Client: The target is a beta-ketoacyl synthase N-terminal domain-containing protein from Pseudoalteromonas.

Target sequence: MTLNVLNYAIVDEPRDKTNKQLRQELKHDFAINGRRLDNFTLTAMKAVAKIAPSLNSENRYALFSAAQYFSLELLQSLLLDLAQNTPLKPLDFVATVGNAANYYLAKQFNLAATNLFLGCTDNKLSKTLLVAELDLSEQNSDAAIIVIWQESEKTRRCYALLVELAPQQATDVNANELIAQLDAGAKTPFVVN

Starting minibinder: HIDSFKLEIIIFDSDSDDPDDYAVLEIDVRVNEGGDFDFTIKIEKALDVEKFKKFDYITKLKL

The two are predicted to dock like this:
Amino acid sequence: MTLNVLNYAIVDEPRDKTNKQLRQELKHDFAINGRRLDNFTLTAMKAVAKIAPSLNSENRYALFSAAQYFSLELLQSLLLDLAQNTPLKPLDFVATVGNAANYYLAKQFNLAATNLFLGCTDNKLSKTLLVAELDLSEQNSDAAIIVIWQESEKTRRCYALLVELAPQQATDVNANELIAQLDAGAKTPFVVN
Amino acid sequence: HIDSFKLEIIIFDSDSDDPDDYAVLEIDVRVNEGGDFDFTIKIEKALDVEKFKKFDYITKLKL
Repeated sequence: MTLNVLNYAIVDEPRDKTNKQLRQELKHDFAINGRRLDNFTLTAMKAVAKIAPSLNSENRYALFSAAQYFSLELLQSLLLDLAQNTPLKPLDFVATVGNAANYYLAKQFNLAATNLFLGCTDNKLSKTLLVAELDLSEQNSDAAIIVIWQESEKTRRCYALLVELAPQQATDVNANELIAQLDAGAKTPFVVN
Repeated sequence: HIDSFKLEIIIFDSDSDDPDDYAVLEIDVRVNEGGDFDFTIKIEKALDVEKFKKFDYITKLKL
């Protein structure tokens, strides 16, 4: 089985854009209250808000998201601390497992089905697409939103995709080409594998 | 606190062929006024992390 990409959005924010600026843009452009949310979460909120008009109120939506910020050394330290009953610091936990972005996305956009965040050392897009395909094939949801963060020193970029199963269709885009095709303005719908 | 939710975290070595090479954590998250987080963490399954060079994790939002 493959995934049919029905819609997508790209948000590309400067790293120095302030929390207040992002919250004001969300409120002004989308009527979304972003109070108390960090810039990682707000950027994803903006990306999903751009595709939210494509959502159908009769559908149950899953959320699958991924970021690459994985620090193997911090994760190992966290697991050792837990095994030794050493108290954890909240900052170390946030740096390792991310924040509550998926919770606030699900709450804002009524994404009530499966909700998974993937922390991947490599191939985060392919792994996320596979998990989404497997979960959709179990018929736990009608469709899904996929959220991918790609951050650099200068920008915070987020992709939001609306997807559904596409059985027995030829692939238009390979998973390893998906981001490049989105950046180039690929027209929806298209099939990815 | 002003929000709360539960997470299940599955941590696994993507290079291991042993199906028991994973850890499971359950985390209660509480969000305080001002936006700070409090965590309560329970180990459901432990993992010997000293042997592994690469981890992936999946965080599942529970109820």

Consultant: All structures and mutation effects here are computed predictions, with nothing measured in a lab.

Client: What does D3I do to the binder?

Consultant: D3I is predicted to be strongly deleterious. In the binder's first strand, D3 hydrogen-bonds to target Y103 and Y104 and forms a salt bridge with K107. Isoleucine's side chain can do neither, which may explain why the mutant has no reliable placement on the target.

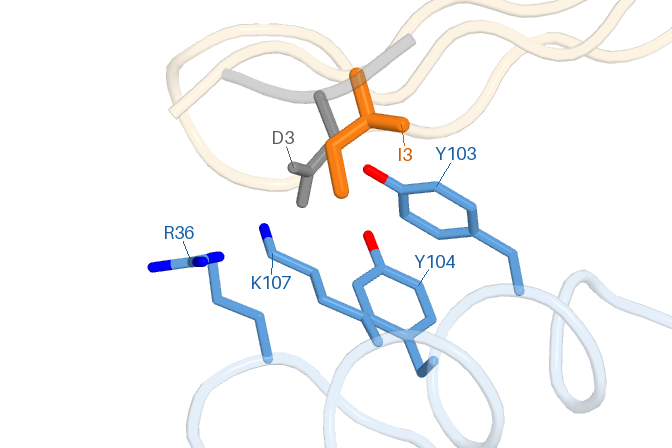
D3I overlaid on the parent pose, with the old side chain gray, the new one orange, and target R36, Y103, Y104 and K107 blue. Here and below, any dashes link polar atoms that lie close in one sampled model; some don't hold up in repeat predictions, and the text doesn't count them.

Client: How about I43L?

Consultant: I43L is predicted to be beneficial and joins the parent sequence. This third-strand residue keeps its contact with target L82 and now also reaches A83, so leucine's shape may suit that helix better. Elsewhere, binder V31 meets target Y103, and the backbones of binder G34 and G35 hydrogen-bond to target R36 and Y104, replacing contacts from binder I2 and D3.

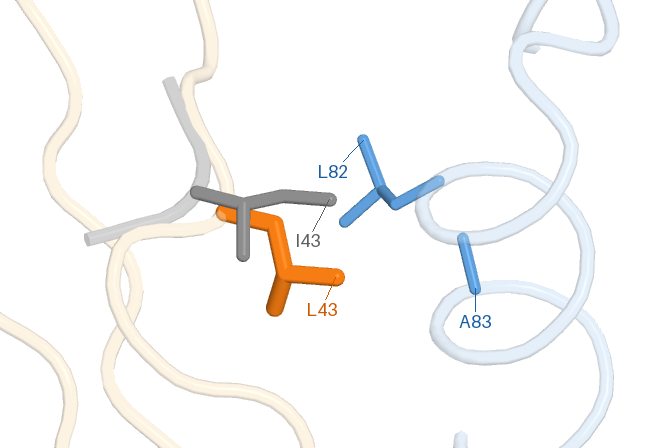
I43L beside target L82 and A83.

Client: And T59V?

Consultant: The prediction for T59V is deleterious, so threonine stays. Valine preserves the fourth strand's backbone hydrogen bond to target F117 and adds packing against N99 and F117. However, the contacts just gained by binder V31, G34 and G35 disappear, perhaps outweighing that packing.

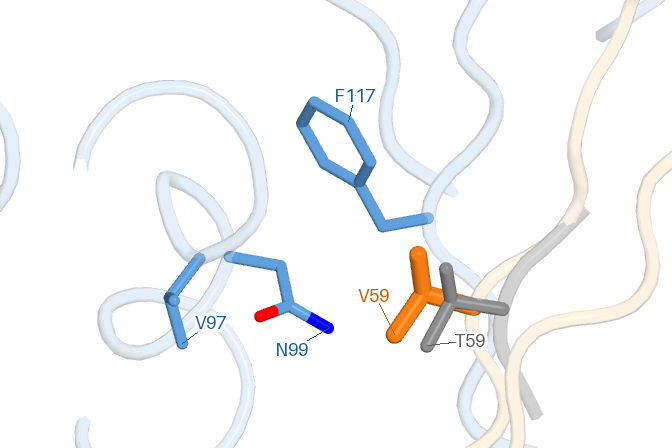
T59V with target V97, N99 and F117.

Client: What happens with I11T/G34K/K53R?

Consultant: This mutant is predicted to be deleterious. First-strand I11 touches target L75 and L79, whereas the smaller, polar threonine reaches only L79. In the binder's loops, K34 retains the backbone bond to target R36, and R53 finds no lasting partner where lysine grazed target L72. Lost hydrophobic packing is a plausible cause, but no mutation is isolated.

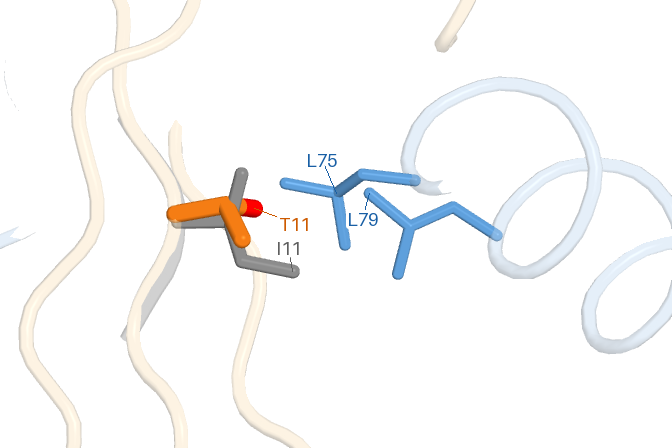
I11T with target L75 and L79.

Client: What about D3L/L43A/V49A?

Consultant: It is predicted to be severely deleterious, leaving no dependable model of the complex. D3L removes the charge that pairs with target K107. The alanines shorten binder L43, which rests on target L82 and A83, and loop residue V49, which rests on target L79 and L80. Any of these could contribute.

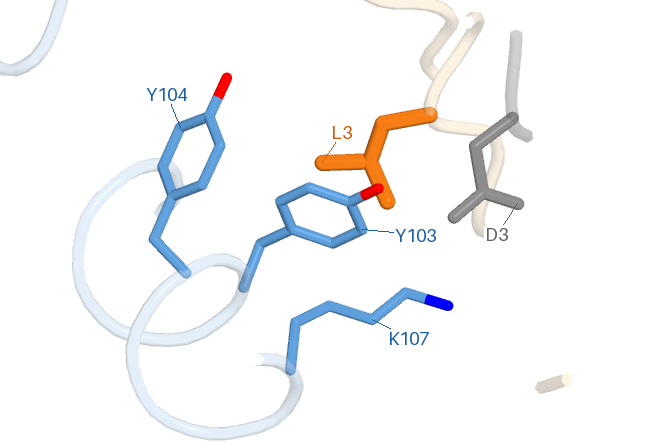
D3L overlaid on the parent pose near target Y103, Y104 and K107.

Client: How does I41P fare?

Consultant: I41P is predicted to be neutral, and the parent sequence keeps isoleucine. Both residues touch target L82, L88 and F93 from the third strand. Proline often disrupts strands, but here its ring appears to supply comparable nonpolar contact.

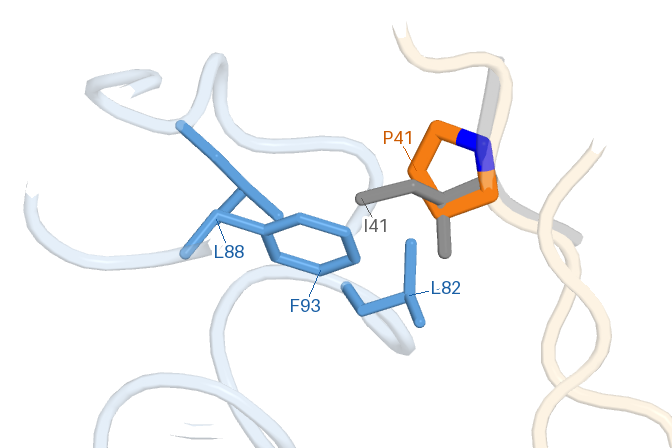
I41P among target L82, L88 and F93.

Client: And I58W?

Consultant: A deleterious effect is predicted. Fourth-strand I58 touches target L116, while tryptophan also covers F117, L118 and V131. Some contacts appear elsewhere, including a bond from binder D3 to target Y104, but those of binder V31, G34 and G35 are lost. The bulky ring may shift how the binder sits.

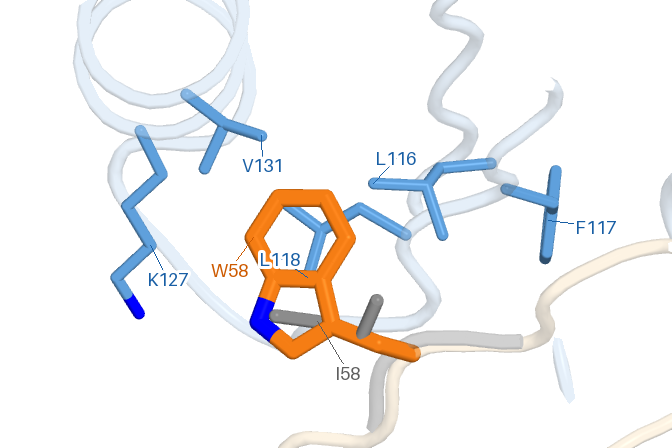
I58W with target L116, F117, L118, K127 and V131.

Client: What does F55W do?

Consultant: F55W is predicted to be deleterious. This loop residue lies against target L72, L75 and Q76, and tryptophan trades L75 for L79. Binder D3 regains target Y104, while binder V31, G34 and G35 again lose their contacts. The larger ring possibly fits this helix less well.

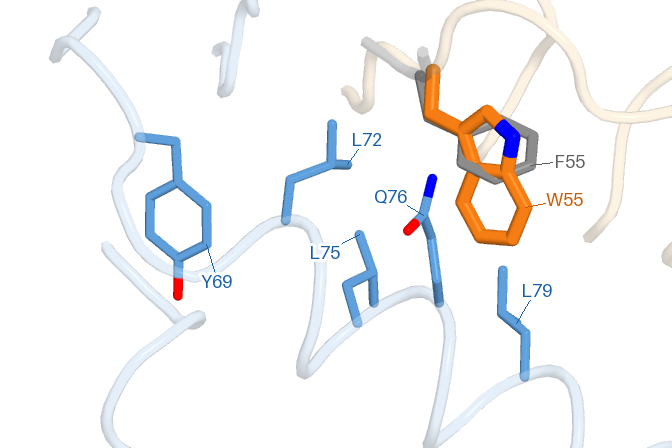
F55W with target Y69, L72, L75, Q76 and L79.

Client: How about F5L/Y57M/L63V?

Consultant: Together they are predicted to be strongly deleterious, and the binder's position becomes uncertain. In the parent sequence, first-strand F5 and terminal L63 touch target Y103. Fourth-strand Y57 nestles among target Y69, V97, F117 and G119 and hydrogen-bonds to the T96 backbone. Methionine lacks tyrosine's ring and hydroxyl, though its effect cannot be separated from the others.

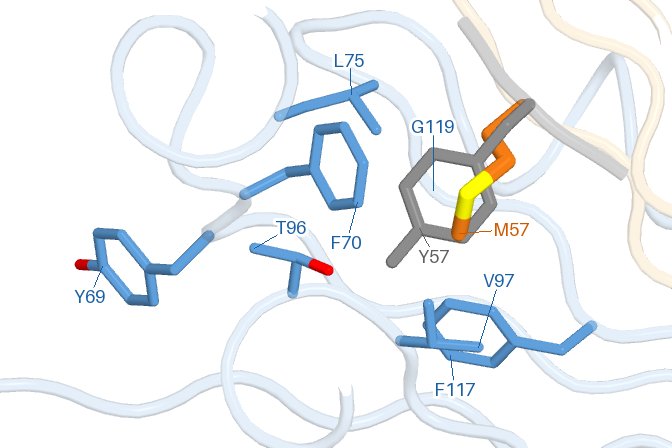
Y57M with target residues including Y69, T96, V97, F117 and G119.

Client: And K54I?

Consultant: For K54I, the prediction is sharply deleterious, with no trustworthy docked arrangement. This loop lysine touches target T121 and forms a salt bridge with D122. Binder D56 also lies near that aspartate, so removing the positive charge may both break a pairing and leave a repulsion unbalanced.

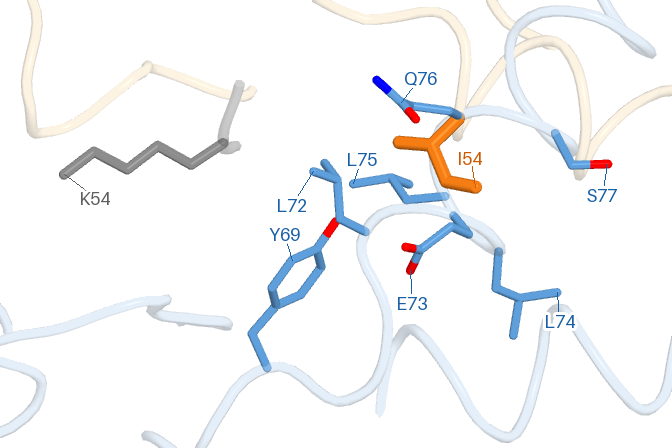
K54I overlaid on the parent pose, with target Y69 and L72 through S77.

Client: What comes of G34N/F39Y/L61M?

Consultant: This mutant is predicted to be beneficial and becomes the parent sequence. Fourth-strand M61 keeps leucine's contacts with target Y103 and N115, and its longer, flexible side chain adds N99 and N102. Binder N34 packs against target R36 where glycine made a backbone bond, and third-strand Y39 touches target V94 as phenylalanine did. Methionine's reach is an appealing explanation, but the gain belongs to the set.

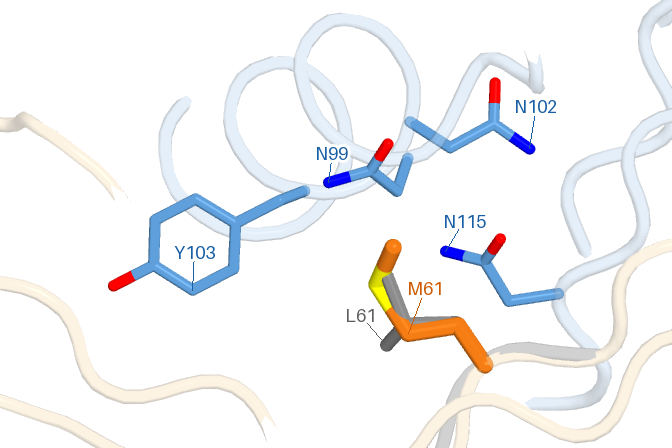
L61M with target N99, N102, Y103 and N115.

Client: What about I2V?

Consultant: I2V is predicted to be neutral and is not carried forward. Neither side chain holds a steady target contact at this end of the first strand, so trimming it presumably matters little.

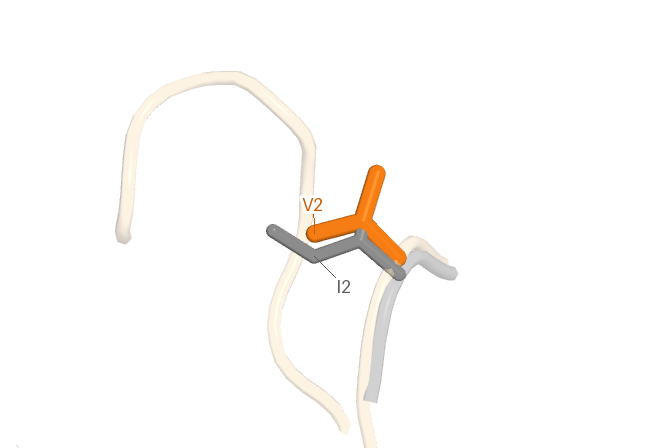
I2V, with no target residue near enough to draw.

Client: How does M61H fare?

Consultant: M61H is predicted to be highly deleterious, and no convincing complex emerges. Methionine lies among target N99, N102, Y103 and N115, with its backbone bonded to N115. Since leucine is also accommodated, the site may need an aliphatic chain in place of histidine's rigid, polar ring.

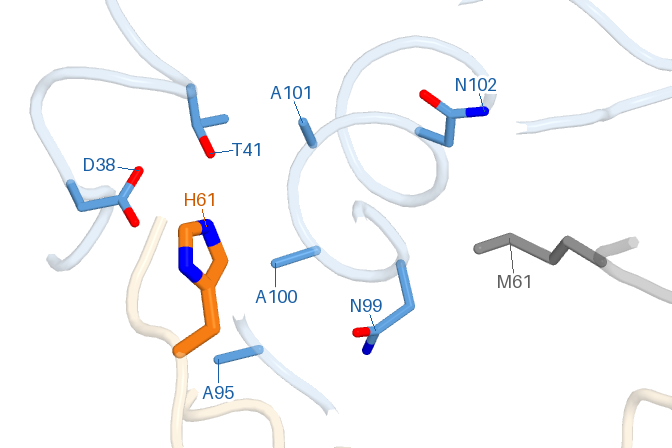
M61H overlaid on the parent pose, with target residues including D38, T41, N99 and N102.

Client: And F55L?

Consultant: F55L is predicted to be beneficial, so it enters the parent sequence. Leucine holds on to target L72 and L75 but releases Q76, which gains a hydrogen bond with the backbone of binder V49. Binder N34 and K54 stop packing against target R36 and T121, respectively. With leucine ahead of phenylalanine and tryptophan behind, a compact hydrophobic residue seems to fit best.

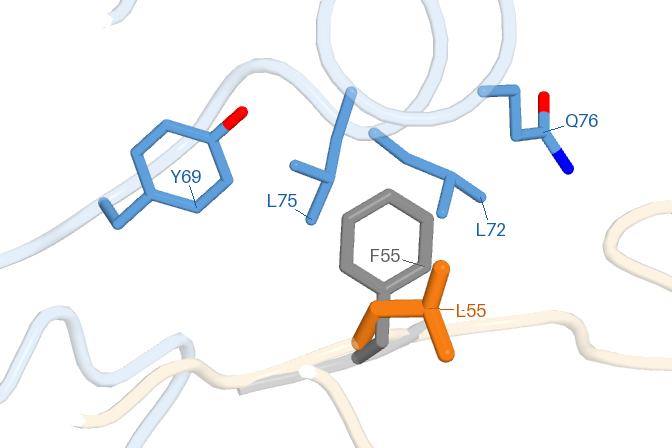
F55L with target Y69, L72, L75 and Q76.

Client: What does V49I/D56E/T59V do?

Consultant: The combination is predicted to be deleterious. Binder I49 keeps its packing but loses the backbone bond to target Q76. Fourth-strand E56 preserves the hydrogen bonds to target T121 and the salt bridge with K127, adding packing on T121. Binder V59 adds packing on target V97 and F117, while neighboring I58 loses target L116. T59V alone is unfavorable in an earlier parent sequence, so it may contribute here.

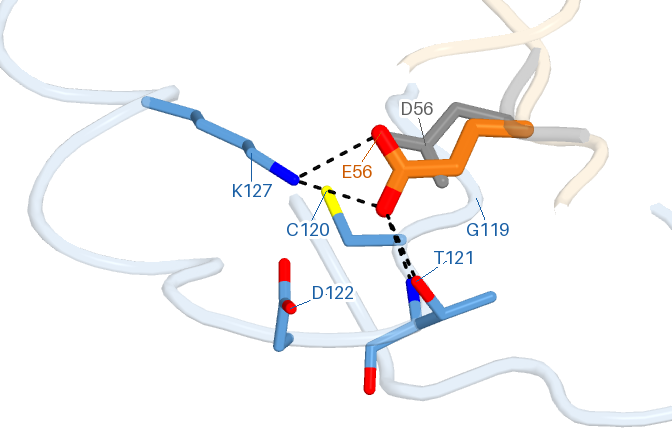
D56E with target G119, C120, T121, D122 and K127.

Client: Which design comes out best overall?

Consultant: The one carrying G34N/F39Y/I43L/F55L/L61M, predicted to be far better than the start and to have a confidently modelled interface.

Its sequence is: HIDSFKLEIIIFDSDSDDPDDYAVLEIDVRVNENGDFDYTIKLEKALDVEKFKKLDYITKMKL

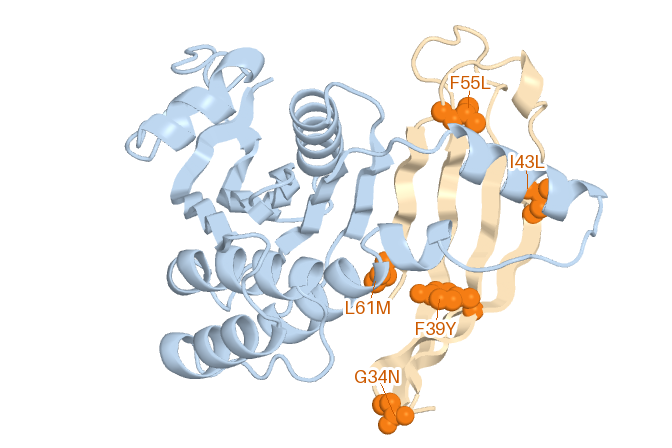
The final complex, with the target pale blue, the binder pale orange and side chains that differ from the start as orange spheres.

Client: So what does this target want from a binder?

Consultant: The predictions favor a strand whose positions 57, 59 and 61 pair backbone to backbone with target G119, F117 and N115. Along it, they prefer isoleucine to tryptophan at 58, threonine to valine at 59, and methionine to histidine at 61. Binder Y57 packs extensively, although it is never mutated alone.

Against the target helix spanning L72 to A83, they favor medium-sized hydrophobic side chains, especially leucines at binder positions 43 and 55, supported by I11 and V49. They also favor keeping binder D3 opposite target K107 and binder K54 opposite target D122, while binder D56 pairs with target K127.

The changes they disfavor include replacing the charges at 3 or 54 with hydrophobic residues and putting tryptophan at 55 or 58. Extra local packing does not by itself improve predicted binding, particularly when contacts elsewhere give way.